The starting design here was an antibody Fv, heavy chain (HC) plus light chain (LC), posed against the major tropism determinant N-terminal domain-containing protein from Methylovirgula. It sat across a short helix of the target and the loops on either side of it. Everything below is computed: the structures are models, and a predicted score, not a bench assay, decided how each variant fared.

Target: MAEQLQLRRGTNAEILAFLGAQGEVVVDTTNNRAVVQDGSTTGGFPAAKLIEVVLNSTATNITAHSGGGQASAVELVATINRITTVAAANDSVKLAPSGPTNVVQIVINDGTNSAQVYGTGSDTINGAAAATGVALAAGKIGIYFSPATGIWRGGTLN
Starting Fv, HC then LC: VH: QVQLQQPGADLVRPGVSVKLSCKASGYTFTRTYMNWVKQRPGQGLEWIGMILPLKGSTRLSQKFKDKATLTVDKSSSTAYMQLSSPTSEDSAVYYCARPPSIDDYKGYWGQGTLVTVSA VL: DIVLTQSPASLTVSLGQRATISCRASKSLSDGRDNSLEWYQQKPGQPPKLLIYRASTLASGIPARFSGSGSRTDFTLTINPVEADDVATYYCQQYLTLSYTFGGGTKLEIK

Numbering runs sequentially along each chain, not by an antibody scheme. In the starting model, HC I102 in CDR-H3 was the greasy center, packed against the target's R8, R9, E14, F18 and V26. HC L52 and L54 in CDR-H2 covered the target's L19, and HC Y33 in CDR-H1 lay on T42. On the other side, LC R54 formed a salt bridge with the target's E14, LC Y95 hydrogen-bonded to that same E14, and LC D31 hydrogen-bonded to T30. HC D103 paired with the target's R8, while HC R31 sat near R8 with the same charge.

The first variant carried two CDR-L1 mutations, LC D31P and LC S36Y. D31 held its hydrogen bond and packing on the target's T30, and S36 only grazed A13. Predicted affinity was lower than for the starting design, which stayed the reference. The model gave no reliable placement for either new residue, so there were no new contacts to read. One likely factor is that proline's side chain cannot hydrogen-bond as the aspartate's did, though the two mutations were not separated.

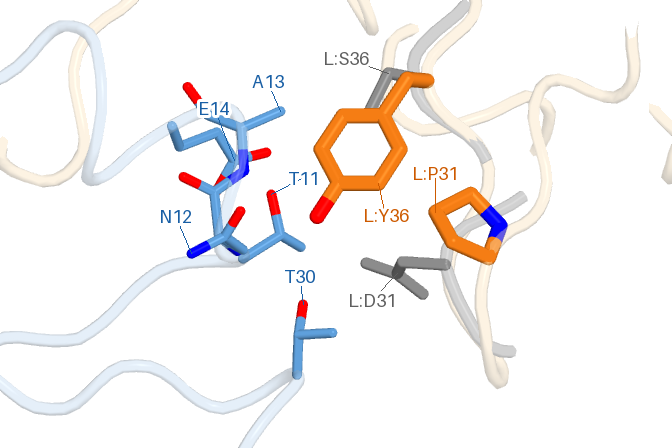
LC D31P and LC S36Y on the binder, with the variant laid onto the earlier design's pose: old side chains gray, new ones orange, and the target's T11, N12, A13, E14 and T30 blue. Only one of the repeated predictions is pictured each time, with dashes for its possible hydrogen bonds; a bond that most other predictions lack is treated as absent in the text.

Next came HC S57E in CDR-H2 with HC P100R in CDR-H3. Neither old residue had a steady contact with the target. This variant was superior by the score and became the reference. R100 now made a salt bridge with the target's E14, while E57 just brushed T42. Elsewhere, HC R31 gained a hydrogen bond to the backbone of G20, HC K55 lost its contacts with S40, and HC D103 gave up its salt bridge with R8 but packed on R8 and F18. The new opposite-charge pair at E14 probably helped, though E57 came along with it.

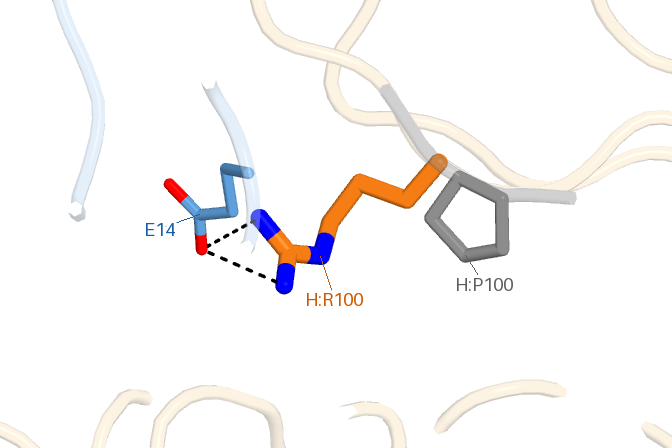
HC P100R on the binder, shown with the target's E14.

Two CDR-L3 mutations followed, LC Y95H and LC L96F. Y95 packed on the target's A13 and E14 and hydrogen-bonded to E14; L96 made only slight contact with A13. The pair was predicted to be harmful, and the reference stood. H95 kept only a faint touch on A13 and E14, and F96 reached no further than L96 had. The smaller ring at 95 and its lost hydrogen bond may account for the drop.

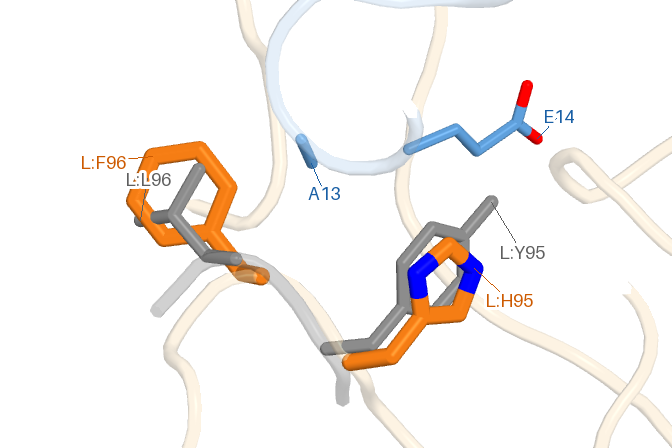
LC Y95H and LC L96F on the binder, shown with the target's A13 and E14.

The next variant combined HC T30I, HC Y33P, HC I102E and LC S36G. T30 lightly touched the target's L19, Y33 packed on A17 and T42, I102 filled its spot among R8, R9, E14, F18 and V26, and S36 grazed A13. Predicted affinity fell a long way, and the reference was kept. None of the four new residues was placed confidently. A charged glutamate is a poor match for the target's F18 and V26, and that may have contributed, but four mutations at once leave the blame unassigned.

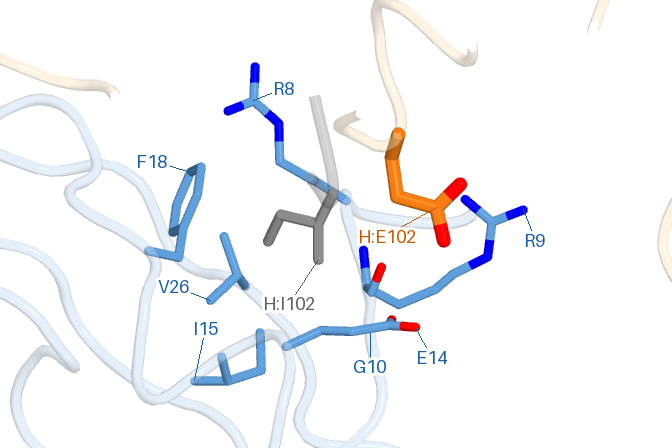
HC I102E on the binder, shown with the target's R8, R9, G10, E14, I15, F18 and V26.

Positions 33 and 102 came up again as HC Y33R and HC I102M. The old residues were the same tyrosine on the target's A17 and T42 and the same isoleucine in the R8, R9, E14, F18 and V26 cluster. By the score this variant was inferior, so the reference did not change. M102 kept all of the isoleucine's contacts and added G10 and I15. R33 swapped its packing for a hydrogen bond to the backbone of A17. Losing the aromatic ring at 33 may have cost more than the methionine gained, but that is inference.

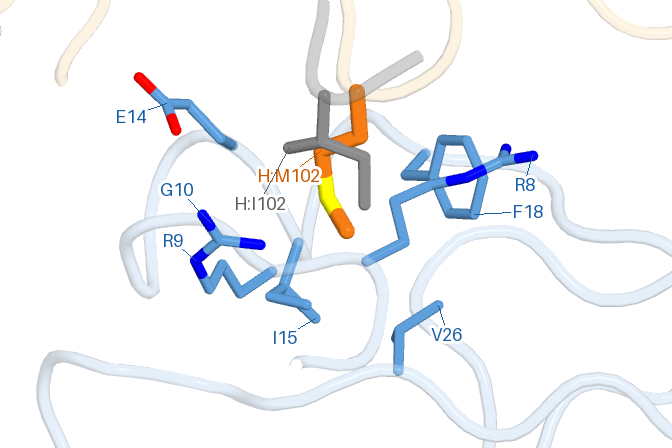
HC I102M on the binder, shown with the target's R8, R9, G10, E14, I15, F18 and V26.

Then came HC L54I with LC R33W. L54 packed on the target's L19 and S40, and R33 hydrogen-bonded to N32 and to the backbone of T29. The combination was predicted to diminish binding severely, and it was dropped. Neither new residue had a trustworthy position. Tryptophan lacks arginine's charge and most of its hydrogen-bonding capacity, which could matter here; the share due to L54I is unknown.

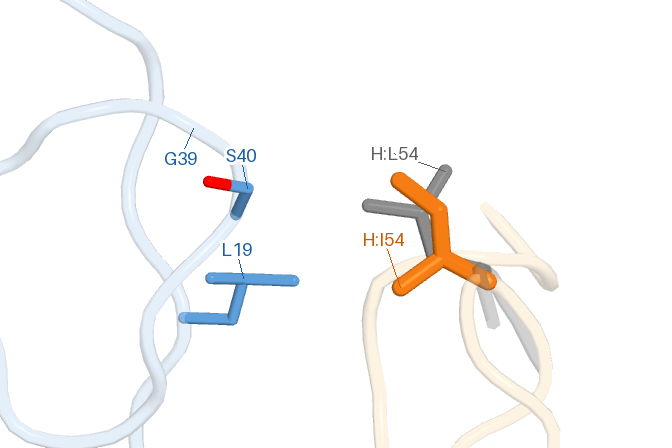
HC L54I on the binder, shown with the target's L19, G39 and S40.

LC D31L and LC R54K were tested together. D31 hydrogen-bonded to and packed on the target's T30, while R54 packed on T11 and made the salt bridge with E14. Predicted affinity was much lower, leaving the reference in place. Again the new contacts could not be read with confidence. Lysine keeps the positive charge, so leucine's inability to hydrogen-bond at 31 is the simpler suspect, not a proven one.

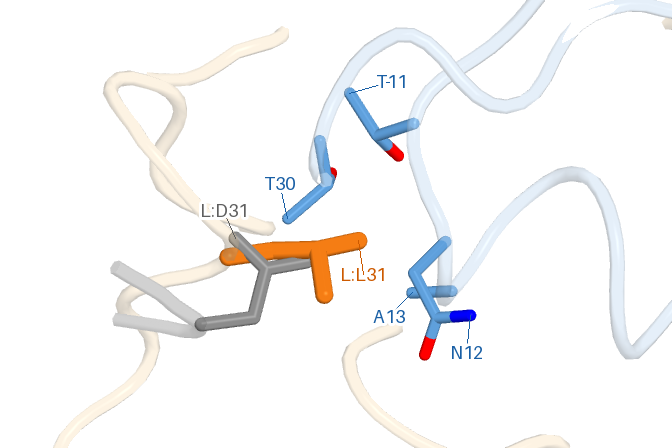
LC D31L on the binder, with the variant laid onto the earlier design's pose, shown with the target's T11, N12, A13 and T30.

A four-mutation variant paired HC I102S with LC D31E, LC R33K and LC Y95D. The old residues were the isoleucine packed around the target's F18 and V26, the aspartate on T30, the arginine bonded to N32 and the backbone of T29, and the tyrosine on A13 and E14. The set was predicted to be strongly harmful, and the reference carried on. No new side chain was confidently posed. D95 would bring a negative charge toward the target's acidic E14, a plausible problem among several.

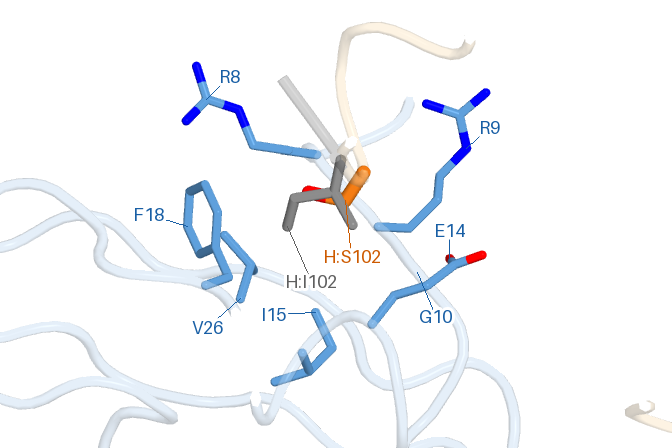
HC I102S on the binder, shown with the target's R8, R9, G10, E14, I15, F18 and V26.

LC R54M and LC Y95N both changed residues facing the target's E14: R54 through its salt bridge, alongside packing on T11, and Y95 through a hydrogen bond and packing, with A13 beside it. Predicted affinity dropped, and the reference held. M54 still packed on T11 and N95 on A13, but neither kept its contact with E14. HC R100 did pack on E14 as well, and HC T32 gained F18, yet LC D31 lost its hydrogen bond to T30. The missing charge pair at 54 is a reasonable explanation.

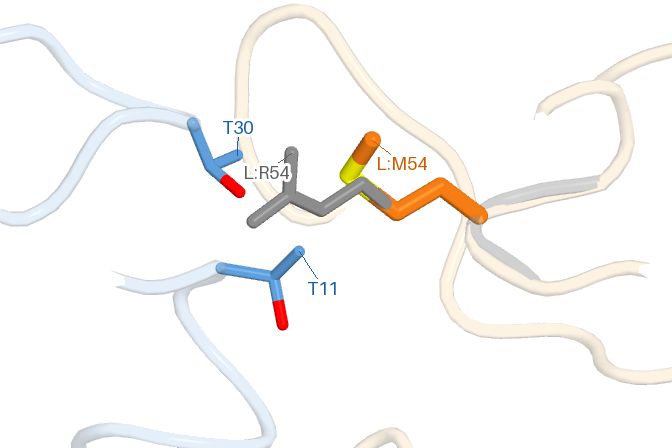
LC R54M on the binder, with the old binder laid onto the new pose, shown with the target's T11 and T30.

The next two mutations were HC K106R and LC Y100R. K106 had no steady contact with the target, and Y100 only skimmed A17. The variant was predicted to boost binding and became the new reference. Neither new arginine did more than its predecessor at the interface. HC K55 regained a hydrogen bond to the backbone of S40, HC R100 added packing on E14, and the hydrogen bond to T30 passed from LC D31 to LC D34. The contacts at the mutated positions do not explain the gain.

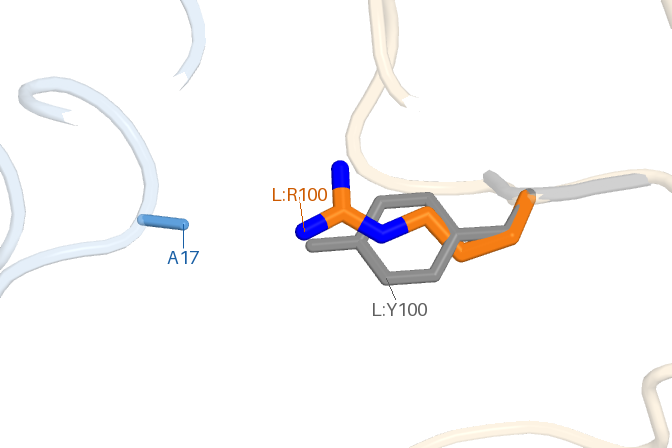
LC Y100R on the binder, shown with the target's A17.

HC L52M and LC D34E came next. L52 packed on the target's L19; D34 packed on T11 and hydrogen-bonded to T30. Predicted affinity rose, so this variant took over as the reference. M52 still packed on L19, and E34 kept T11 but not the bond to T30, which LC D31 picked up again. HC L54 also regained packing on S40. Both swaps preserved the chemical character of the old side chain, which fits the retained packing but does not show which one helped.

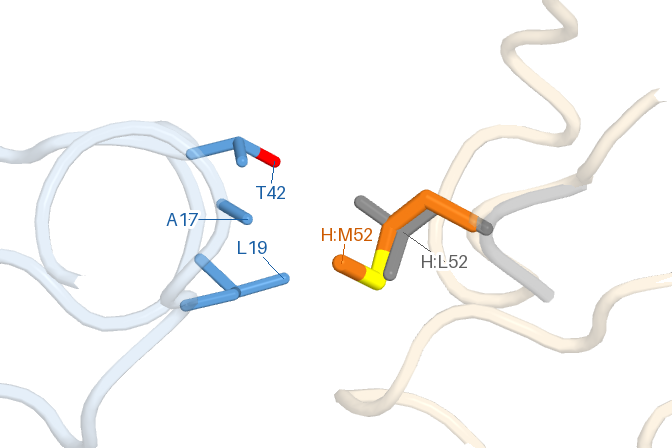
HC L52M on the binder, shown with the target's A17, L19 and T42.

Position 52 was changed again, HC M52V, this time with HC I102Q. M52 packed on the target's L19, and I102 still filled the R8, R9, E14, F18 and V26 cluster. The score put this variant far below the reference, which remained. Neither replacement settled into a dependable pose. Polar glutamine suits F18 and V26 poorly, and the shorter valine may reach L19 less well; the two effects cannot be split.

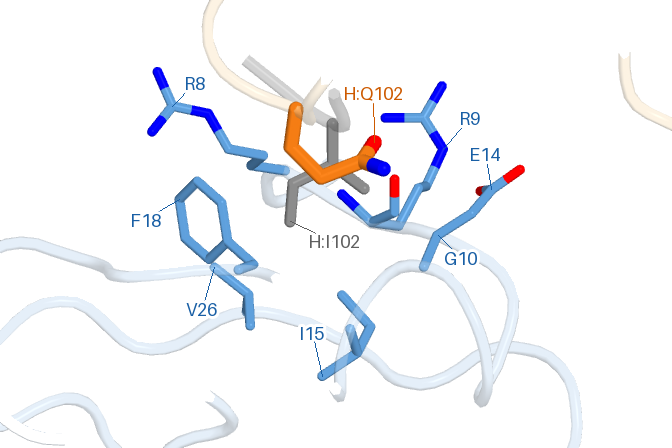
HC I102Q on the binder, shown with the target's R8, R9, G10, E14, I15, F18 and V26.

Four mutations then arrived together: HC T32K, HC Y33F, HC T58I and LC S30A. Only Y33 had steady contacts, packing on the target's A17 and T42. The set was predicted to be helpful and became the reference. F33 kept both contacts, and the other three new residues still made none. HC E57 now hydrogen-bonded to T42, and LC D31 gained T11, while LC R33 lost its hydrogen bonds and LC R54 its packing on T11. Phenylalanine kept the aromatic surface, which probably explains why position 33 tolerated it, but the source of the gain is unclear.

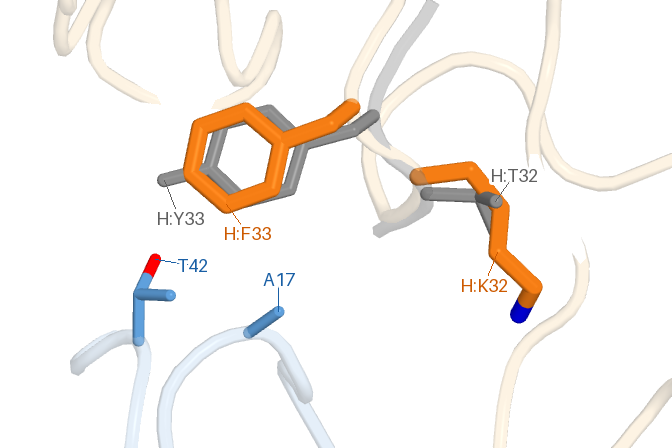
HC Y33F and HC T32K on the binder, shown with the target's A17 and T42.

HC D103F and LC Y95W followed. D103 packed on the target's R8 and F18, and Y95 packed on E14 and hydrogen-bonded to it. Predicted affinity was lower, and the reference was retained. F103 made only weak contact with R8 and F18. W95 packed on A13 and E14 without the hydrogen bond. LC L98 gained packing on A13 and L16, evidently not enough to compensate. Removing a negative charge beside R8 may have hurt.

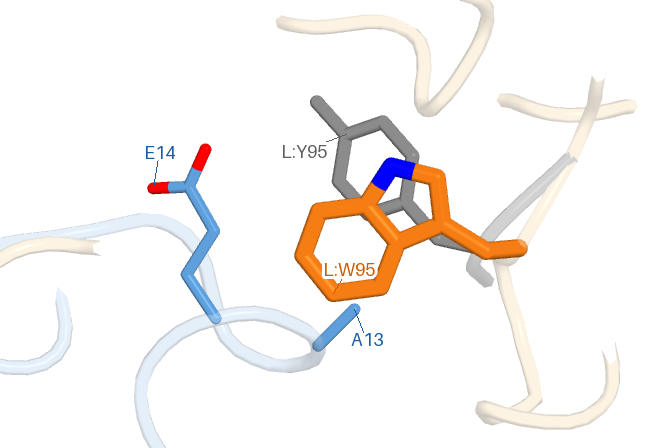
LC Y95W on the binder, shown with the target's A13 and E14.

The last variant carried HC R100G and LC R54L, two arginines that each formed a salt bridge with the target's E14. It was inferior by the score and was not carried forward. G100 had no steady contact, and L54 only touched T11 and E14 in passing. HC Y105 packed on E14, but LC Y95 lost its contacts there. Leaving E14 without either positive partner is the likely reason.

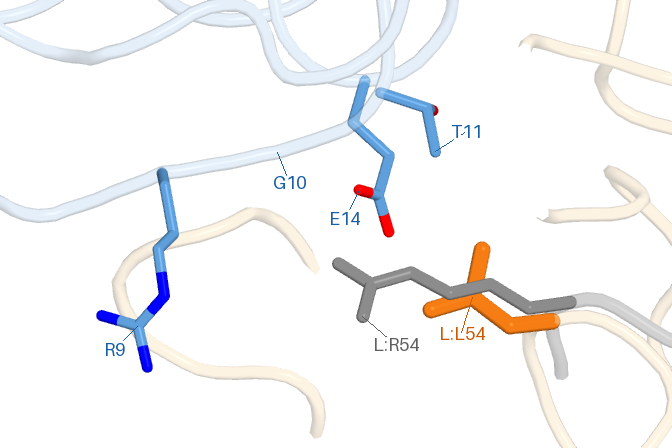
LC R54L on the binder, shown with the target's R9, G10, T11 and E14.

So the overall best was the variant with HC T32K, Y33F, T58I and LC S30A, built on the earlier accepted mutations. Its predicted affinity was far higher than the starting design's, with moderate confidence in the modelled interface.

Final Fv, HC then LC: VH: QVQLQQPGADLVRPGVSVKLSCKASGYTFTRKFMNWVKQRPGQGLEWIGMIMPLKGEIRLSQKFKDKATLTVDKSSSTAYMQLSSPTSEDSAVYYCARPRSIDDYRGYWGQGTLVTVSA VL: DIVLTQSPASLTVSLGQRATISCRASKSLADGRENSLEWYQQKPGQPPKLLIYRASTLASGIPARFSGSGSRTDFTLTINPVEADDVATYYCQQYLTLSRTFGGGTKLEIK

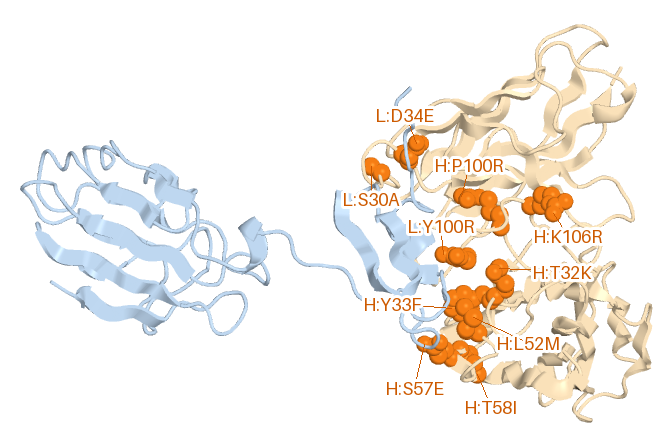
The whole final complex, with the target in pale blue, the binder in pale orange, and the side chains that differ from the start as orange spheres.

What did the predictions favor for this target? Above all, an answer to the acidic E14: arginine at HC 100 and LC 54, with tyrosine at LC 95. Every replacement tried at LC 54 (K, M, L) and LC 95 (H, D, N, W) scored worse, though always alongside another mutation. The cluster around the target's F18 and V26 wanted a greasy residue at HC 102, where isoleucine outlasted E, S, Q and even M. HC 33 wanted an aromatic ring over A17 and T42: F was accepted in a winning set, while R and P appeared in losing ones. L19 was best served by leucine or methionine at HC 52 and leucine at HC 54; valine and isoleucine, respectively, came with large losses.

At the edge, the predictions favored keeping aspartate at LC 31, near T30 and T11, and arginine at LC 33, although the latter's contacts faded in the final model. Aspartate at HC 103, beside R8, also looked worth keeping. The things to avoid were polar or charged residues at HC 102, an acid at LC 95, and stripping positive charge from around E14. Because every variant combined mutations, these are working hypotheses, best tested one mutation at a time.